Refining a helical minibinder against RNA polymerase sigma24 factor

The target is RNA polymerase sigma24 factor from Actinomycetes, or possibly one domain of it: MIDLPTVAPPSFAELFAAHHQSMVRLAGLLGADDPEDIAQEAFARLHARWSRLRDDGAAVAYVRSIVCNLTRNRLRHLRLVRLRPPEPPAPARGGEHAVLVAEEHRELLAAVDRLPRRQREALVLRYWLDLSEREIAETMGVSPGSVKTHTSRGLSALGRALKEDS

The starting binder has 63 residues: SREEIDAMLRAAEERPRRVRALFREAAGRPDGSPENQREQLALLIALLKIGFRIYELEKERSQ

Predicted structure:
């Protein structure tokens, strides 16, 4: 018998364990002030719809969209009420070719922080997660043409900082 | 020249895959710590530089 059972769909707990840290990282790269809280809320919303999702790919895509939406809404709220001070700079770590020193890139990171949120989302999804234009559009709830525009405008807005950082 | 730009685009489009592979090998640990977040931002910066280079080359090629 070669019947490798099609892996039974993972339980919610298994999906959470497999993807929770990835969603925390995504929220952080999108600028969330409390990425852990964002990820926990996103998985709570996934759990509420768990019975309607048929496979791992749909569940991961869904939670990714929630993380983007929650982070965007959180950042809009923080801007209106100014609840958080700027984050302090981080010390350097790791191998020099594989990992860039955050202090050496402080101005570029500040420029990323100032991007309009949809531009930052498009860049993170494209370059960090290597999603296709169509996958980004689905995640962000916009058209593929809007993704192209957000990506292009985001790179253009960072252009000076990207050139100076090299 | 146009041929030079096309060669640069092909080389640059290969780099994101290589960069991710190298970082994937280096980052074998769960990543909630502030140190790992800083390293993830540095990796994002490297990938953005490659993306910006491709963007510039594509603009130059279409002119």
């Amino acid at each position: 018998m070669i019947d490798l059972p099609t892996v039974a769909p993972p339980s919610f707990a298994e999906l959470f364990a497999a993807h929770h840290q990835s969603m925390v990282r995504l929220a952080g790269l999108l600028g969330a002030d409390d990425p852990e809280d964002i990820a926990q809320e996103a998985f709570a919303r996934l759990h509420a719809r768990w019975s309607r999702l048929r496979d791992d790919g749909a569940a991961v895509a869904y939670v990714r969209s929630i993380v983007c939406n929650l982070t965007r809404n959180r950042l809009r709220h923080l801007r209106l009420v100014r609840l958080r001070p700027p984050e302090p700079p981080a010390p350097a770590r790791g191998g020099e070719h594989a990992v860039l020193v955050a202090e050496e890139h402080r101005e570029l990171l500040a420029a990323v922080d100032r991007l309009p949120r949809r531009q930052r989302e498009a860049l993170v999804l494209r370059y960090w997660l290597d999603l296709s234009e169509r996958e980004i559009a689905e995640t962000m709830g916009v058209s593929p043409g809007s993704v192209k525009t957000h990506t292009s405008r985001g790179l253009s807005a960072l252009g000076r900082a990207l050139k100076e950082d090299s | 020249s146009r041929e030079e730009i096309d060669a640069m685009l092909r080389a640059a489009e290969e780099r994101p895959r290589r960069v991710r592979a190298l970082f994937r090998e280096a980052a074998g640990r769960p990543d909630g710590s502030p140190e790992n977040q800083r390293e993830q931002l540095a990796l994002l910066i490297a990938l953005l530089k490659i993306g910006f280079r491709i963007y510039e080359l594509e603009k130059e090629r279409s002119q």

The binder meets a largely helical site, mainly through its own second helix. Along that helix, Q40, L43 and L44 rest against target W128, L41 and I45 cover target H105, L108 and L109, and L47 and L48 meet target Y127. Farther on, binder F52 and Y55 lie against the target helix bearing S152, L155, G159 and L162. Salt bridges border this mostly nonpolar surface, joining binder R20, D31, K49 and E56 to target D130, R25, D165 and K163, respectively.

All structures and outcomes here are a model's predictions, and none comes from an experiment. Each round mutates the template, meaning the best design so far, and is judged against it. Mutations always refer to binder residues.

Round 1. Q40->M/F52->Y makes the binder less likely to bind, by the model. In the template, Q40 lies against target R25 and W128, and F52 covers target L155, G159, L162 and K163. Methionine replaces a polar amide with a flexible, nonpolar chain, while tyrosine adds a hydroxyl to the ring. The model cannot place this variant reliably, so there are no new contacts to interpret, and neither mutation can be blamed alone. The template stays.

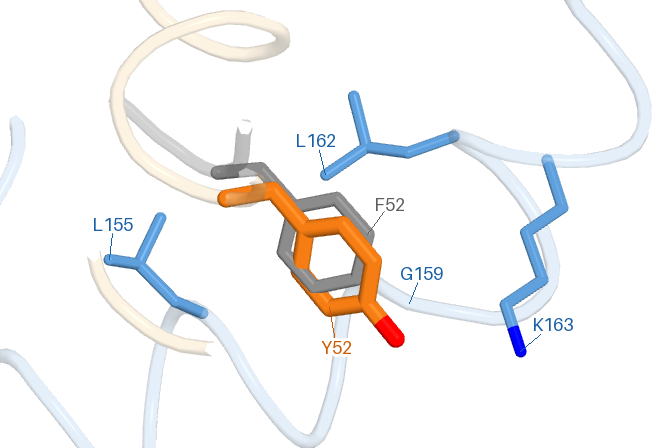
F52->Y beside target L155, G159, L162 and K163, with the old side chain in gray, the new one in orange and target residues in blue. These views use one predicted model apiece and draw its polar contacts as dashes; some don't hold up in repeat predictions, and the text doesn't count them.

Round 2. With Y55->T, the model rates binding as less likely. Y55 reaches from the second helix to target S152 and L155, and the threonine variant has no dependable position on the target. A short side chain branched at its beta carbon probably cannot cover the same surface as a ring, and it also suits a helix less well. Y55 is retained.

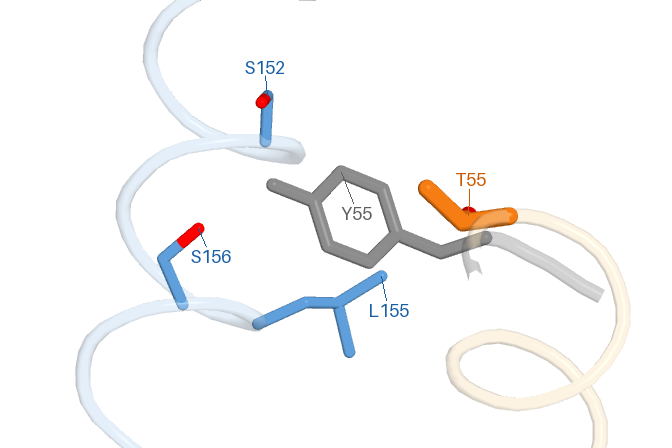
Y55->T shown with target S152, L155 and S156.

Round 3. F23->T/Q40->V lowers the predicted likelihood of binding. F23, on the first helix, has no consistent contact with the target at this stage, whereas Q40 meets target R25 and W128. Both replacements are small and beta-branched, and might weaken the helices or leave gaps. The variant's placement is too uncertain to tell, and the pair is discarded.

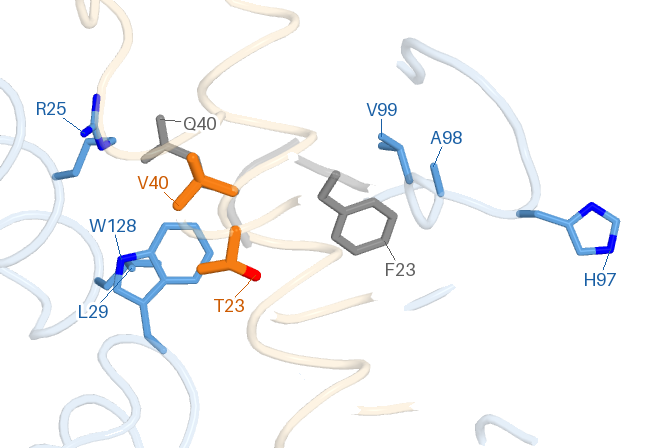
F23->T/Q40->V overlaid on the earlier pose, near target R25, L29, H97 and W128.

Round 4. D31->F/L41->F gives a design less likely to bind, by the model. Loop residue D31 forms a salt bridge with target R25, which phenylalanine cannot do, and L41 touches target L109, where a rigid ring may not fit. Either could matter, but the model again finds no trustworthy arrangement for the complex. The starting design remains the template.

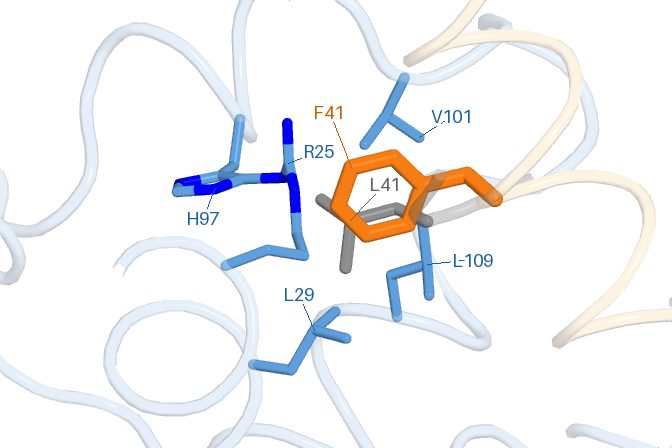
L41->F among target R25, L29, H97, V101 and L109.

Round 5. L44->F makes binding more likely, by the model. The leucine, midway along the second helix, meets only target W128. The phenylalanine reaches target L29, V124 and Y127 as well, the binder shifts its position, and binder R38 comes against target V101. The larger ring appears to fill a hydrophobic hollow, lined with aromatic side chains, that leucine leaves partly empty. Because this is a single mutation, the gain belongs to it, and F44 enters the template.

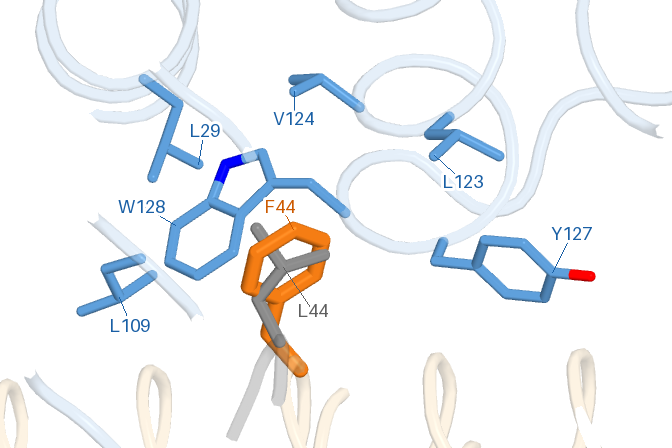
L44->F surrounded by target L29, L109, L123, V124, Y127 and W128.

Round 6. R38->A leaves the predicted likelihood of binding about the same. The arginine, early in the second helix, leans on target V101, while the alanine sits near target H97 and A98. Elsewhere, binder R24 gains a salt bridge to target D130. Neither the length nor the charge of R38 seems essential here, but removing them brings no advantage, so the template keeps R38.

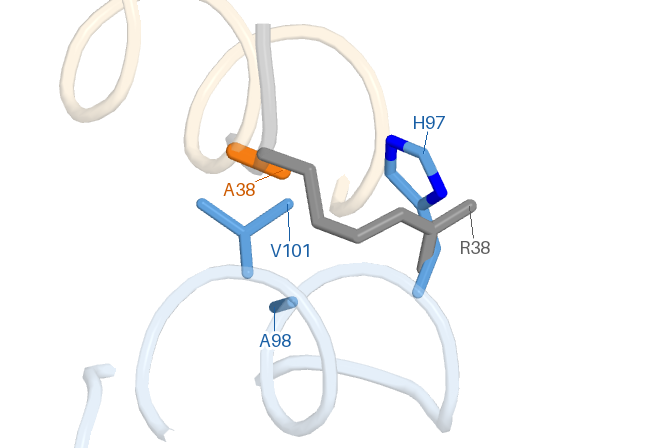
R38->A next to target H97, A98 and V101.

Round 7. After R20->N/A42->K, the binder is about as likely to bind as before, by the model. On the first helix, asparagine still touches target D130 but gives up the arginine's salt bridge. On the second, A42 only grazes target H105, whereas lysine extends to target V101. Binder R38 and L41 pick up target H97 and A102, and binder Y55 forms a hydrogen bond to target S156, while binder F23 loses the contact it now has with target W128 in the template. Gains and losses may simply cancel. Neither mutation is adopted.

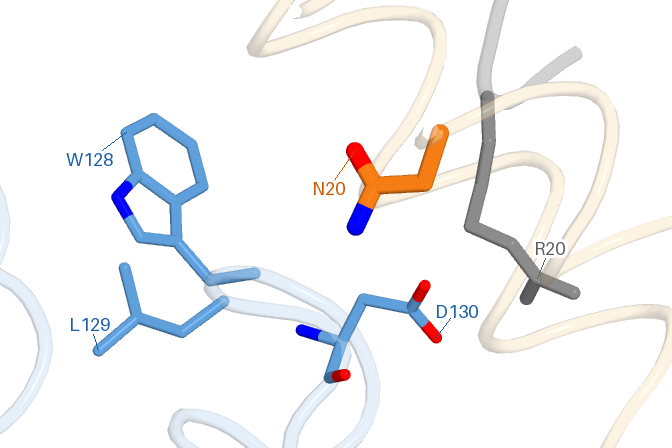
R20->N alongside target W128, L129 and D130.

Round 8. Q40->M/L48->I yields a binder that the model finds more likely to bind. Q40 now touches only target W128, and methionine spans both W128 and target R25. Isoleucine at 48 keeps target Y127 but lets go of target L123, and binder L41 gains W128. A pliable, nonpolar methionine plausibly suits the indole ring and the hydrocarbon stem of the arginine, although the two mutations are not tested separately. M40 was also part of the setback in round 1, so its effect may depend on the accompanying residues. Both mutations are carried forward.

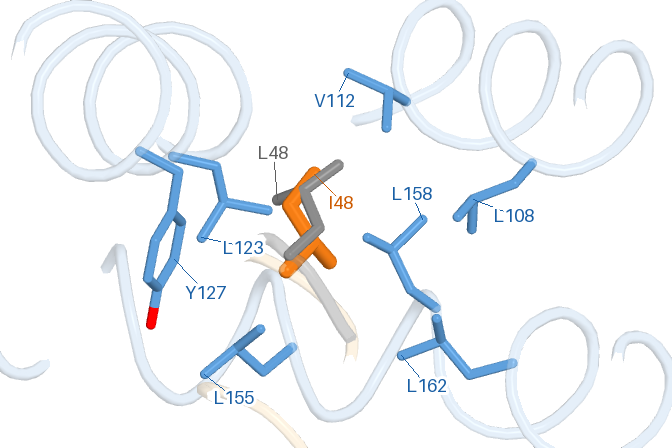
L48->I with target L108, V112, L123, Y127 and L155 around it.

Round 9. Y55->V leaves the design far less likely to bind, by the model. The tyrosine lies across target S152, L155 and S156, but valine scarcely reaches the last two. The loss spreads to binder F52, which parts from target L155 and L162. Together with threonine in round 2, this suggests that a short, branched side chain is inadequate here whether polar or not, and that the large ring helps seat this end of the helix. The template is unchanged.

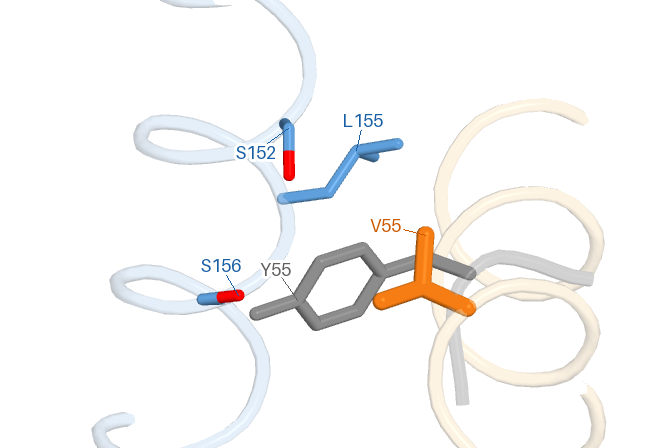
Y55->V opposite target S152, L155 and S156.

Round 10. With F44->I, predicted binding becomes far less likely. In the current template, F44 nestles among target L109, V124, Y127 and W128, and with isoleucine the model can no longer settle on a placement. Leucine and isoleucine are both hydrophobic, yet both fare worse than phenylalanine, so the pocket probably rewards the size and flat shape of the ring. F44 stays.

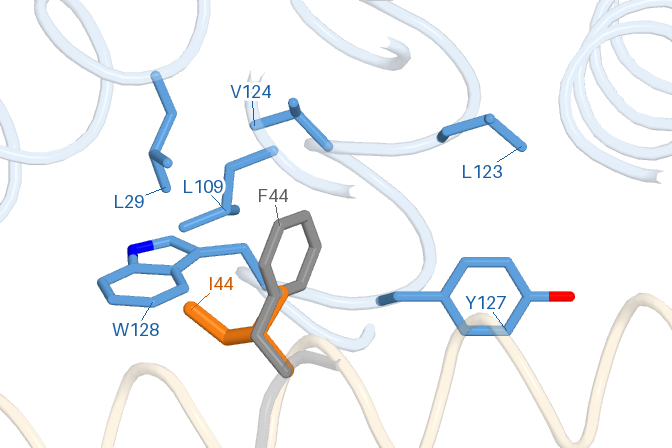
F44->I overlaid on the earlier pose, amid target L29, L109, L123, V124, Y127 and W128.

Round 11. F23->V/R38->I is far less likely to bind, by the model. Valine still touches target W128, as F23 does, while position 38 moves from target L100 to A98 and V101. The whole binder shifts. Its L43 and L47 gain target W128 and its I48 gains target L123, but L41 loses W128, F44 loses target Y127 and Y55 loses target S156. The new contacts apparently fail to make up for disturbing the aromatic anchors, though which mutation causes the shift is unresolved. Both are dropped.

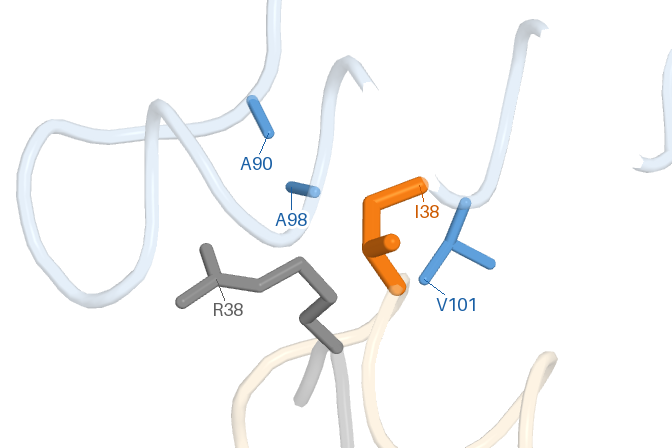
R38->I near target A90, A98 and V101, with the old binder overlaid on the new pose.

Round 12. R38->L reduces the likelihood of binding, by the model. The arginine rests on target L100, and the leucine meets target H97 and V101 instead. These contacts do not explain the decline, particularly since alanine was tolerated in an earlier template. Nothing tried at this position suggests a reward for added hydrophobicity, and R38 remains.

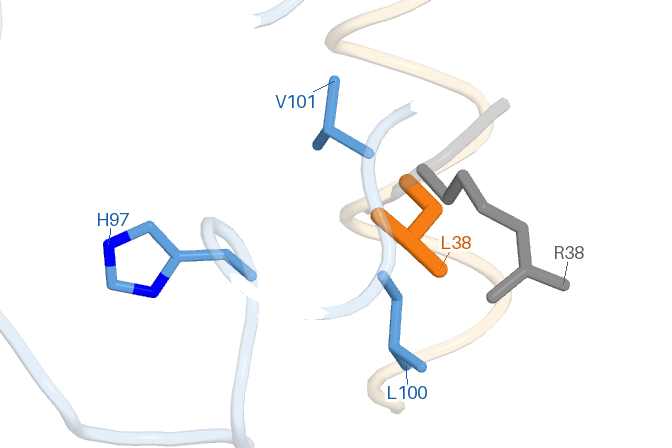
R38->L facing target H97, L100 and V101.

Round 13. For I48->L/G51->M, the model makes binding far less likely. Leucine keeps target Y127 and adds target L108 and L158. G51 only brushes target Y127 and L155, whereas methionine presses against both. Binder K49 gains target L108, but binder F52 loses L155. Since leucine occupied position 48 in earlier templates, the likelier culprit is methionine, which may crowd a spot where the helix passes close to the target. That remains an inference, as the mutations come together. Neither is kept.

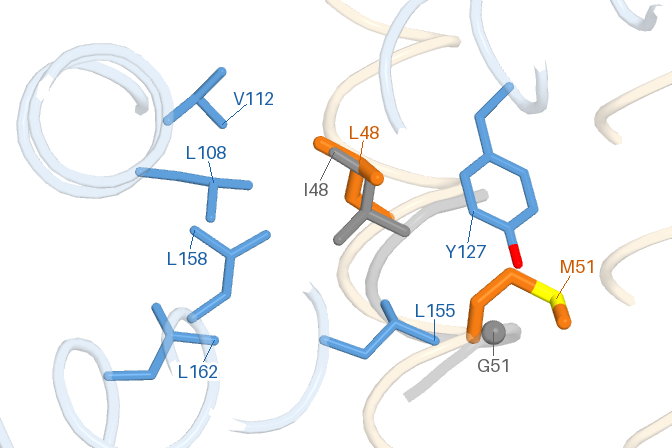
I48->L/G51->M with target L108, Y127, L155 and L158 nearby.

Round 14. F23->G makes the binder far less likely to bind, by the model. F23 touches target W128, and glycine has no lasting contact with the target. Binder L41 also loses W128, although binder I48 gains target L123. The ring may both cover the tryptophan and brace the binder's helices, and glycine's flexibility may further loosen the first helix. This fits the poor results of the variants carrying threonine or valine here. F23 is preserved.

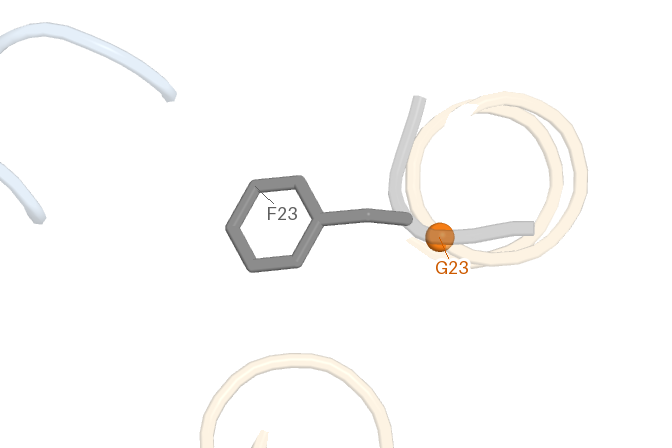
F23->G with the old binder overlaid on the new pose, and no target residue close enough to be drawn.

Round 15. G32->H/Q37->Y/I48->L raises the likelihood of binding, by the model. Loop residue G32 has no regular partner, but histidine lies against target Q21 and its backbone forms a hydrogen bond to target R25. Q37 only skims R25, whereas tyrosine contacts target R25, E96, H97, L100 and W128 and donates or accepts a hydrogen bond with H97. Leucine at 48 recovers target L123 alongside Y127. Binder M40 loses R25, but the backbone of binder S33 and binder N36 both gain hydrogen bonds to it. Rings with polar groups seem well suited to this mixed polar and nonpolar edge, though the credit cannot be divided. All three mutations join the template.

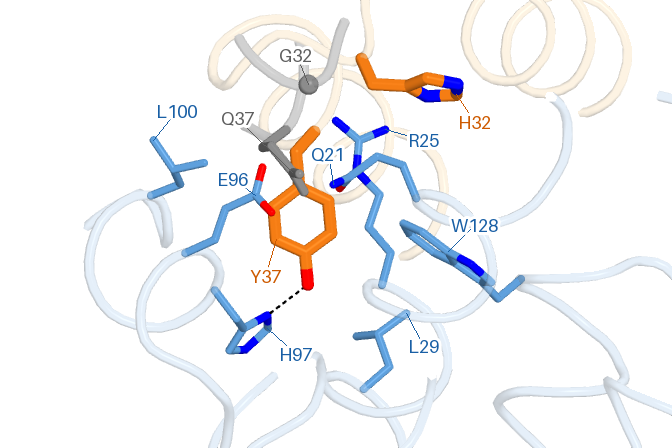
G32->H/Q37->Y beside target Q21, R25, E96, H97, L100 and W128.

Round 16. P16->M/F52->Y produces a design more likely to bind, by the model. P16, on the first helix, makes no sustained contact with the target, while methionine reaches target Y127 and may also favor a more regular helix. Tyrosine at 52 covers the same target L155, G159, L162 and K163 as phenylalanine, and binder R20 gains contact with target D130. The new methionine contact is an attractive explanation, but it is not isolated. Y52 appears both here and in the unsuccessful round 1, so its own contribution is uncertain. Both mutations are kept.

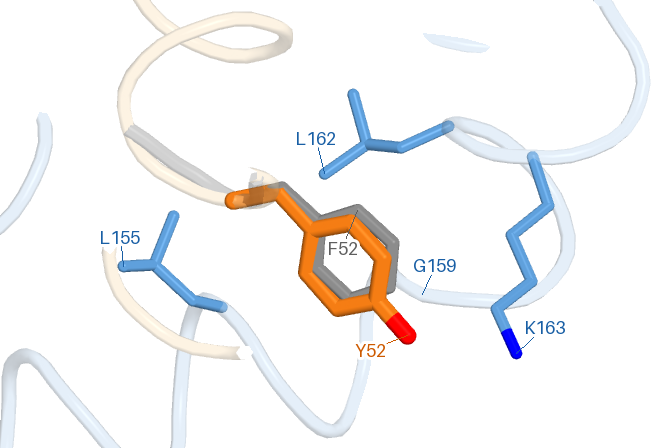
F52->Y against target L155, G159, L162 and K163.

The round 16 design is the best overall. By the model, it is far more likely to bind than the starting design, and its interface is predicted with confidence. It carries P16->M/G32->H/Q37->Y/Q40->M/L44->F/F52->Y, with position 48 back at leucine: SREEIDAMLRAAEERMRRVRALFREAAGRPDHSPENYREMLALFIALLKIGYRIYELEKERSQ

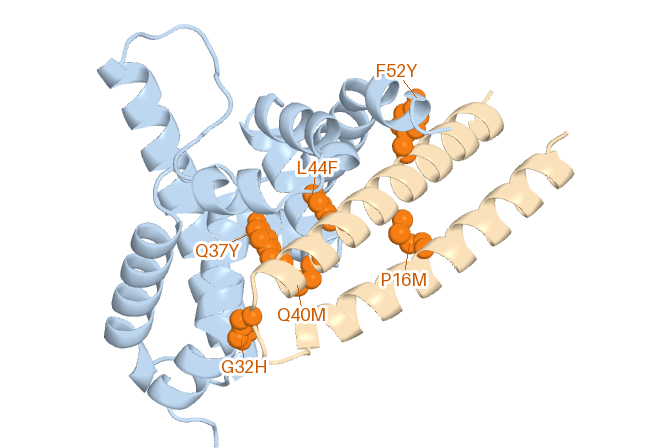
The whole final complex, with the target in pale blue, the binder in pale orange and side chains that differ from the start as orange spheres.

The predictions favor a binder that surrounds target Y127 and W128 with large nonpolar side chains. The clearest evidence, from single mutations, supports phenylalanine at binder position 44 in the pocket beside these residues, phenylalanine at 23 against W128, and tyrosine at 55 across target S152, L155 and S156. Binder M16, M40, L41, I45, L47 and L48 complete the hydrophobic face, and an aromatic ring at 52 covers the target helix from L155 to K163.

At the edges, the predictions favor polar partners. Binder H32, S33, N36 and Y37 gather around target R25, and salt bridges link binder R20 and R24 to target D130, K49 to target D165, and E56 to target K163, although their individual worth is untested. The changes to avoid, by the model, are small or beta-branched residues at 23, 44 and 55, large aliphatic residues at 38, and probably bulk at 51.